The starting design was an 86-residue helical minibinder that sat with its third and fourth helices against the strands of its target, a 10 kDa chaperonin from Thermomonosporaceae.

Target sequence: MAIEEIGLKQGTQTYIDKEMKIGLVGARKGNNDRPPEVALYVKDDRERDLILRPGDTFLVGNQTWRLERVDEAGVDKLGAVFARIE

Starting binder sequence: PSEEVRRAFERLLEEFVRAGRKEFPEDADEIAARIKEILDRYLRGEIDAEEVSASVRKLFRAFGLDPSDAYGDFKFELLLILRDAQ

The predicted pose of the binder on its target:
Amino acid sequence: MAIEEIGLKQGTQTYIDKEMKIGLVGARKGNNDRPPEVALYVKDDRERDLILRPGDTFLVGNQTWRLERVDEAGVDKLGAVFARIE
Amino acid sequence: PSEEVRRAFERLLEEFVRAGRKEFPEDADEIAARIKEILDRYLRGEIDAEEVSASVRKLFRAFGLDPSDAYGDFKFELLLILRDAQ
Repeated sequence: MAIEEIGLKQGTQTYIDKEMKIGLVGARKGNNDRPPEVALYVKDDRERDLILRPGDTFLVGNQTWRLERVDEAGVDKLGAVFARIE
Repeated sequence: PSEEVRRAFERLLEEFVRAGRKEFPEDADEIAARIKEILDRYLRGEIDAEEVSASVRKLFRAFGLDPSDAYGDFKFELLLILRDAQ
């Protein structure tokens, strides 16, 4: 089983396929009381915005992806890592 | 929509204006006014949550501000308010 992962910095986007893309609109670190969260833009045949926590899955076209974690991506910038699971 | 949602939108707009005046002072007040029009349409039942999200995305793209921190912070809170309103 091949593992495909993508990292994004806040304010950036990338293509998943020729016509499909995701963009990291924003991210927040968690604390003792709440998990980290991201706001993700997803475009396949439609456009939508999602709030995700690590472990949440989402579709891009017919592919299933999961938010793995929120990471530091530089000074005062956050990033997120996503993995394809189907 | 409840009065709680209206109050939440008001607080969200106040926070956006404060942040936006620092990041994009020339445009912040105009963008806030257009956001208010979108949220008012939602409160009147003219558009749904997905339409709010799409309209806000289009608005920020028109100003070239969708990679900004103020947009990311605003979009996070907006999406949470809309989720809780359902």

Every structure and every effect on binding described here came from a model's prediction, not from a measurement.

Helix 4 supplied the hydrophobic contacts. Its F76 lay across target G26, A27, R28, E37, V38, A39 and I51, while binder L79 and L80 met target I51, and binder Y71 and K75 leaned on target V25. Charged pairs surrounded this patch. Binder R57 and K75 formed salt bridges with target D49, which also took a hydrogen bond from binder S53. The binder's R61, D69 and E77 paired with the target's E47, K77 and R28, respectively. Each trial was compared with the working design, meaning the best one up to that point.

Trial 1 made the substitution F76L, shrinking the helix 4 residue that spanned the target's strands from G26 across to I51. The variant outperformed the start in silico and became the working design. Leucine kept target A27, R28, V38 and A39 but let go of G26, E37 and I51. Glycine and alanine leave this surface close to the backbone, and a compact aliphatic side chain may have settled onto it more easily than a rigid ring, even while touching less.

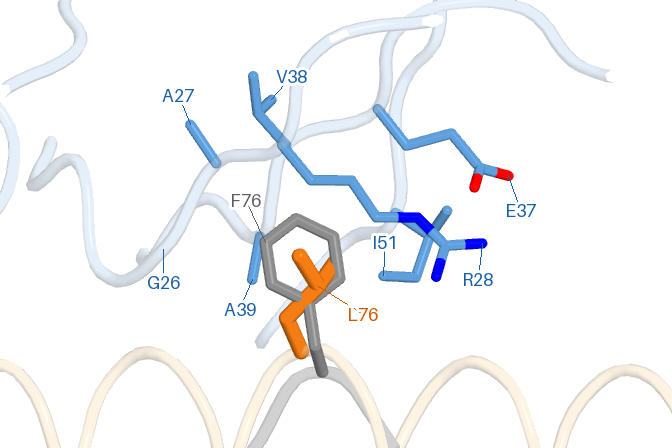
F76L near target A27, R28, V38 and A39, with the old side chain in gray, the new one in orange and target residues in blue. Each close-up shows one of several predicted models, with close polar atoms joined by dashes; a bond that most other predictions lack is treated as absent in the text.

Trial 2 tested K75Y, next door on helix 4, where lysine lay along target V25 and paired its charge with target D49. This was predicted to diminish binding sharply. Tyrosine touched both residues but offered D49 a hydrogen bond in place of the salt bridge. Binder R57 also lost target E47, and binder Y71 lost V25. The missing charge may have mattered, as may the difficulty of fitting a ring and its hydroxyl beside the aspartate.

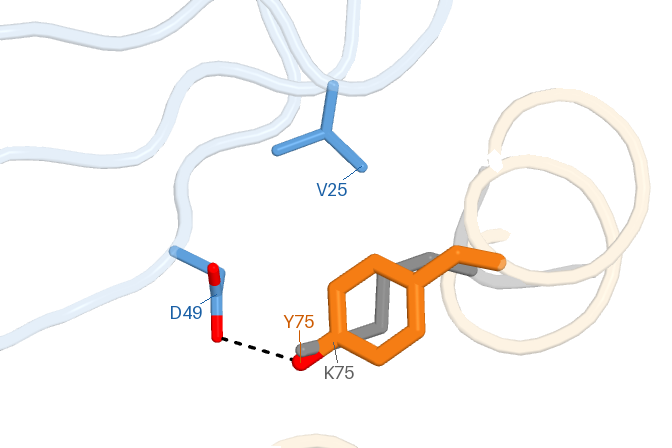
K75Y with target V25 and D49.

On helix 3, binder S53 donated a hydrogen bond to target D49, and trial 3 replaced it through S53R. By the model, the result was far less likely to bind. An arginine near an aspartate might suggest a salt bridge, but this one found no stable partner, and binder R57 lost its bridge to target E47. The side chain was probably too long for a spot that serine already reached.

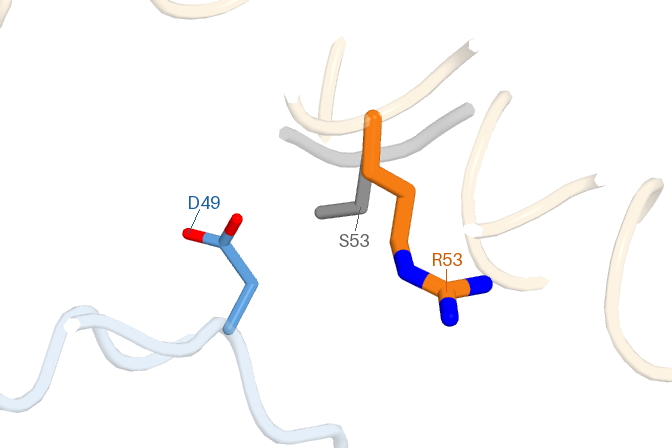
S53R beside target D49.

Trial 4 combined E50W and D69N. Binder E50, on helix 3, had no lasting contact with the target, and D69, on helix 4, only grazed target Q10 in the working design. The pair was expected to hurt considerably. Tryptophan did not engage the target, while asparagine rested on target G11 and hydrogen-bonded to its backbone. Meanwhile binder P67 lost G11 and binder Y71 lost target V25. The new bond may have come at the expense of neighboring packing, though the two substitutions' effects could not be separated.

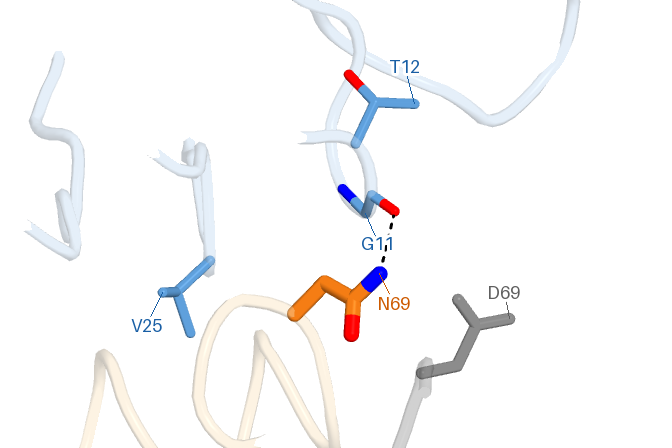
D69N near target G11, T12 and V25, with the old binder laid onto the new pose.

In trial 5, R57N shortened a helix 3 arginine that lay against target Y41 and formed salt bridges with target E47 and D49. The variant underperformed in silico. Asparagine managed only a hydrogen bond to D49, and nearby contacts shuffled, with binder S68 picking up Y41 and binder K75 no longer lying against D49. A short, neutral amide presumably could not replace arginine's reach and charge on this acidic stretch.

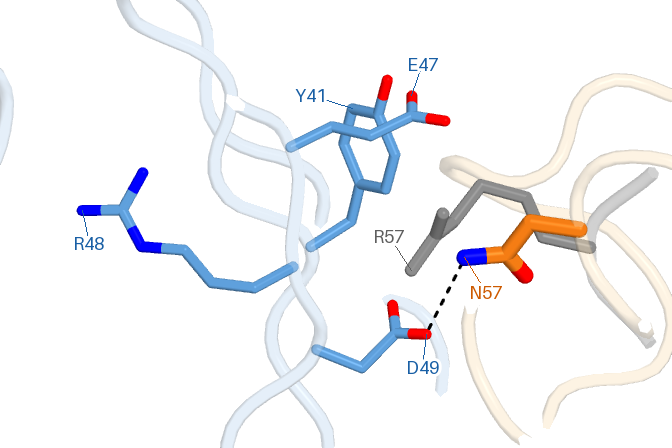
R57N with target Y41, E47, R48 and D49.

Trial 6 introduced L76Y where leucine covered target A27, R28, V38 and A39. Predicted binding diminished steeply. Tyrosine reached target G26 and I51 and added a hydrogen bond to target E37, but it left V38, and binder R57, P67 and Y71 each lost an interaction. With phenylalanine also having trailed leucine, a likely reading was that an aromatic ring here kept the rest of the binder from seating well.

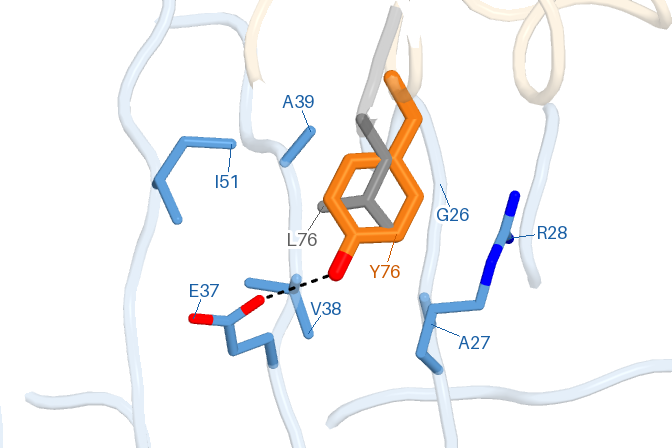
L76Y among target G26, A27, R28, E37, V38, A39 and I51.

One turn along helix 4, binder L80 rested on target I51. Trial 7 made it methionine, L80M, and the model judged the variant less likely to bind. Methionine kept I51 and extended to target R28. Farther away, binder S68 and D69 gained contacts while P67 and Y71 lost theirs. The longer, more flexible side chain may have nudged the helix into a less favorable position.

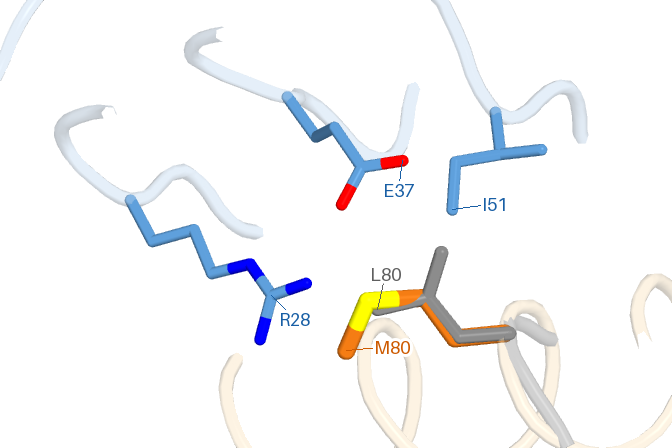
L80M near target R28, E37 and I51.

Trial 8, S53T, added a methyl group to the serine that hydrogen-bonded to target D49. The substitution was expected to hurt. Threonine still had a hydroxyl but only brushed D49, and new hydrogen bonds elsewhere, to target Q13 and the backbone of E47, did not compensate. Its branch may have kept the hydroxyl from pointing at the aspartate, which would fit a position with little tolerance for anything larger than serine.

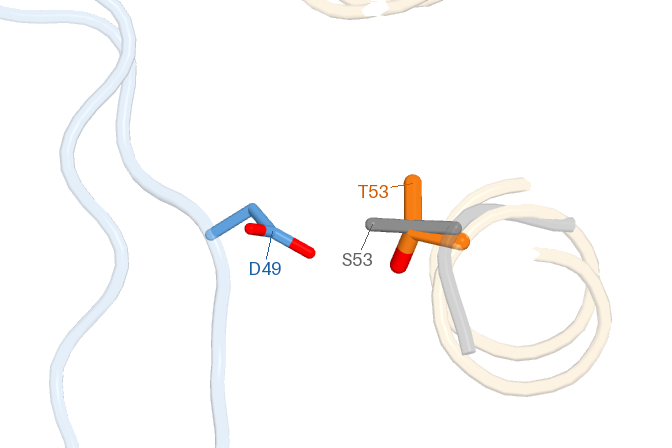
S53T next to target D49.

Trial 9 paired P67N with K75F. The proline, in the loop before helix 4, touched target G11, and the lysine met target V25 and formed its salt bridge with D49. In silico the variant performed about as well as the working design, and neither substitution was kept. Asparagine hardly reached G11, while phenylalanine covered V25 and D49 without a charge pair. Binder S53 lost D49 and binder R57 lost target E47, whereas binder R83 gained target I51. The contacts did not explain why so little changed. At least alongside P67N, the charge at position 75 seemed dispensable, so charge loss alone was an unlikely account of K75Y.

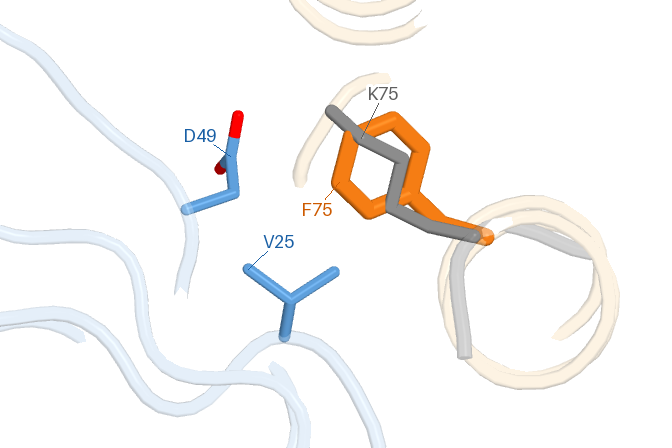
K75F against target V25 and D49.

Trial 10 tried R57H at the arginine spanning target Y41, E47 and D49. The model found this binder much less likely to bind and could not place it reliably, leaving no new contacts to read. Histidine is shorter and mostly uncharged at neutral pH, so it probably could not serve both acidic residues.

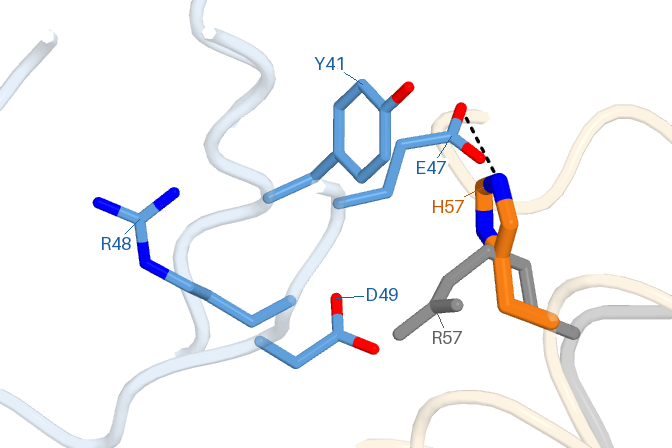
R57H with target Y41, E47, R48 and D49.

In trial 11, R57K put a different positive side chain in place of that same partner of target Y41, E47 and D49. It underperformed by a wide margin in silico, again without a dependable bound arrangement. Charge alone was apparently not enough. Arginine's flat guanidinium group can lie against a tyrosine and donate hydrogen bonds in several directions, a combination lysine lacks. Why asparagine had cost less than lysine or histidine remained unclear.

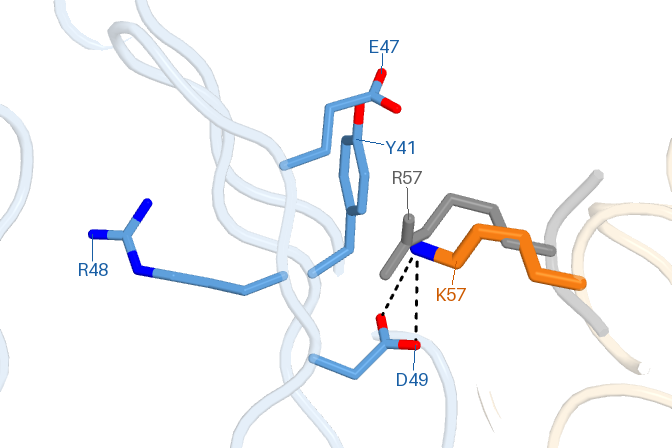
R57K beside target Y41, E47, R48 and D49.

Trial 12 changed two helix 4 leucines through L79Q and L80K. Both had touched target I51, and L79 also met target D49. Together the substitutions were predicted to diminish binding greatly. Both new side chains still reached I51, and the lysine formed a salt bridge with target E37, but it also sat near the positive charges of target R28 and R34. Binder R83 lost its own bridge to E37. Repulsion and a more polar covering for I51 were both plausible costs, and the trial could not distinguish them.

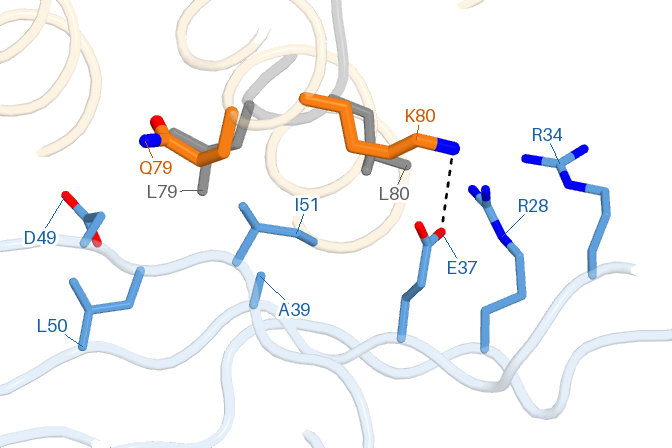
L79Q and L80K near target R28, R34, E37, D49 and I51.

Trial 13 joined G72L to K75F on helix 4. The glycine had only skimmed target Q10, V25 and G26, while the lysine engaged target V25 and D49. This combination was expected to hurt badly. Leucine pressed against target G11 and V25, and phenylalanine again met V25 and D49 with no salt bridge. Because K75F had been tolerated in trial 9, suspicion fell on leucine crowding a place where the helix passed close to the target. That was tentative, since trial 9 had also included P67N.

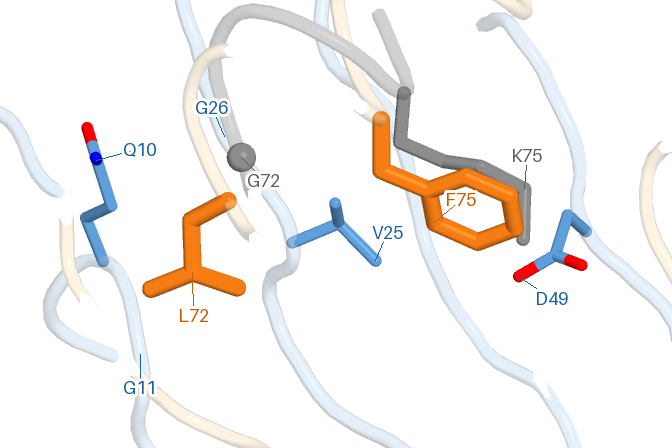
G72L and K75F with target Q10, G11, V25, G26 and D49.

Trial 14 made L80V, shortening the leucine that rested on target I51. The substitution was predicted to boost binding, and it joined F76L in the working design. Valine held on to I51, while binder L76 gained I51, binder L79 gained target A39, and binder R57 lay against target D49 but gave up its bridge to E47. A shorter, branched side chain may have let the neighbors draw closer, in contrast to the longer methionine.

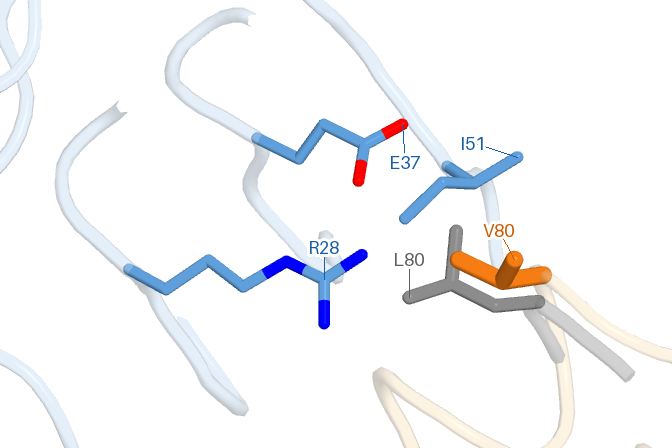
L80V near target R28, E37 and I51.

Trial 15 applied R57H and L76E together. The arginine now engaged target Y41 and D49, and the leucine covered target G26, A27, R28, E37, A39 and I51. The variant was far less likely to bind, by the model, which settled on no trustworthy placement. Burying a glutamate on a largely nonpolar patch near E37 would probably be costly, but R57H had already done similar damage alone, so the share of L76E was unknown.

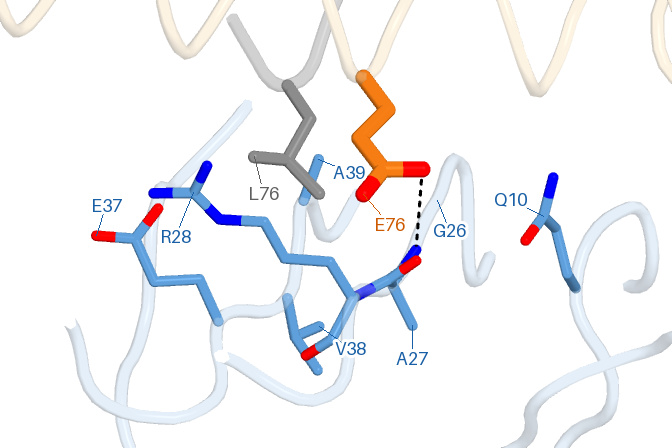
L76E among target G26, A27, R28, E37, V38 and A39.

Trial 16 combined P67S and V80I. The loop proline by then made only glancing contact with target G11, and the valine sat on target I51. The pair outperformed the working design in silico, and both were carried forward. Serine settled against G11, and isoleucine touched target E37 as well as I51, although binder L76 lost I51. A less constrained loop may have helped, as may a little more reach with valine's branching preserved, but neither substitution was tested alone.

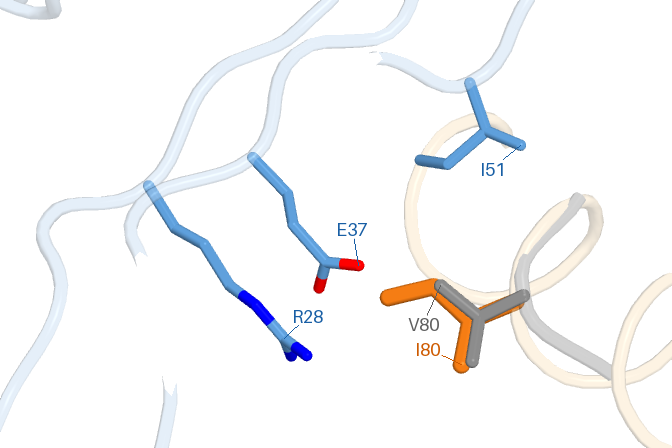
V80I with target R28, E37 and I51.

Trial 17, G72A, added a methyl group at the glycine that faintly touched target Q10, V25 and G26. Predicted binding was essentially unchanged, so glycine stayed. Alanine made contact with Q10, and binder R83 gained target I51. There seemed to be room for a very small side chain here, but no evident reward for it.

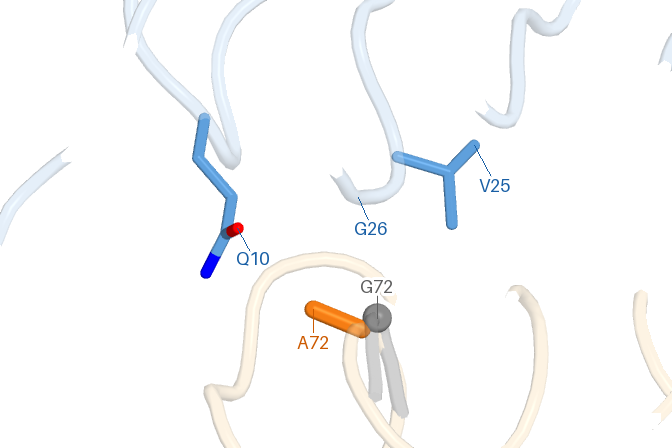
G72A beside target Q10, V25 and G26.

The best design overall came from trial 16 and carried P67S, F76L and L80I relative to the start. By the model it was far more likely to bind than the starting design, and its interface was predicted with confidence.

Final binder sequence: PSEEVRRAFERLLEEFVRAGRKEFPEDADEIAARIKEILDRYLRGEIDAEEVSASVRKLFRAFGLDSSDAYGDFKLELLIILRDAQ

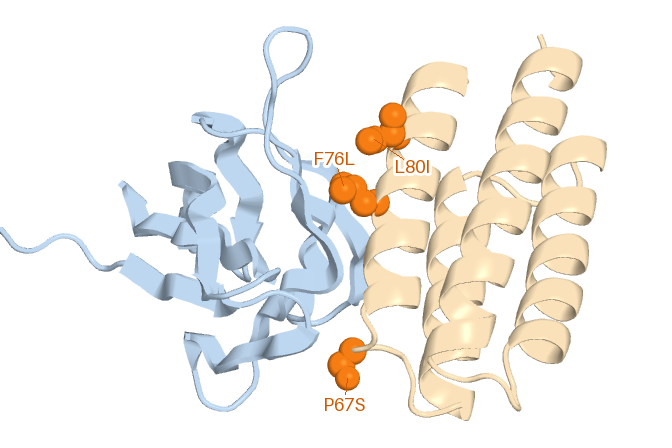
The whole final complex, with the target in pale blue, the binder in pale orange and the side chains that differ from the start as orange spheres.

Against this target, the predictions favored compact aliphatic side chains along helix 4. Leucine at binder position 76 suited the patch around target A27, V38 and A39 better than either aromatic ring. At binder position 80, valine or isoleucine, both branched close to the backbone, suited target I51, with binder L79 alongside. Methionine at 80 and the polar pair at 79 and 80 were disfavored. Binder position 72 accepted glycine or alanine, with anything bulkier suspect, and serine at 67 fitted against target G11, though its separate value was unresolved.

At the acidic edge, the predictions favored arginine at binder position 57, against target Y41 and D49, and serine at binder position 53 to hydrogen-bond to D49. Even conservative replacements at these two sites were expected to hurt. Lysine remained the safest choice at binder position 75, with tyrosine one to avoid. The salt bridges from binder R61 and E77 to target E47 and R28 appeared in both the starting and final designs but were never tested. An extra hydrogen bond or salt bridge was generally not favored when it came with the loss of contacts the binder already had.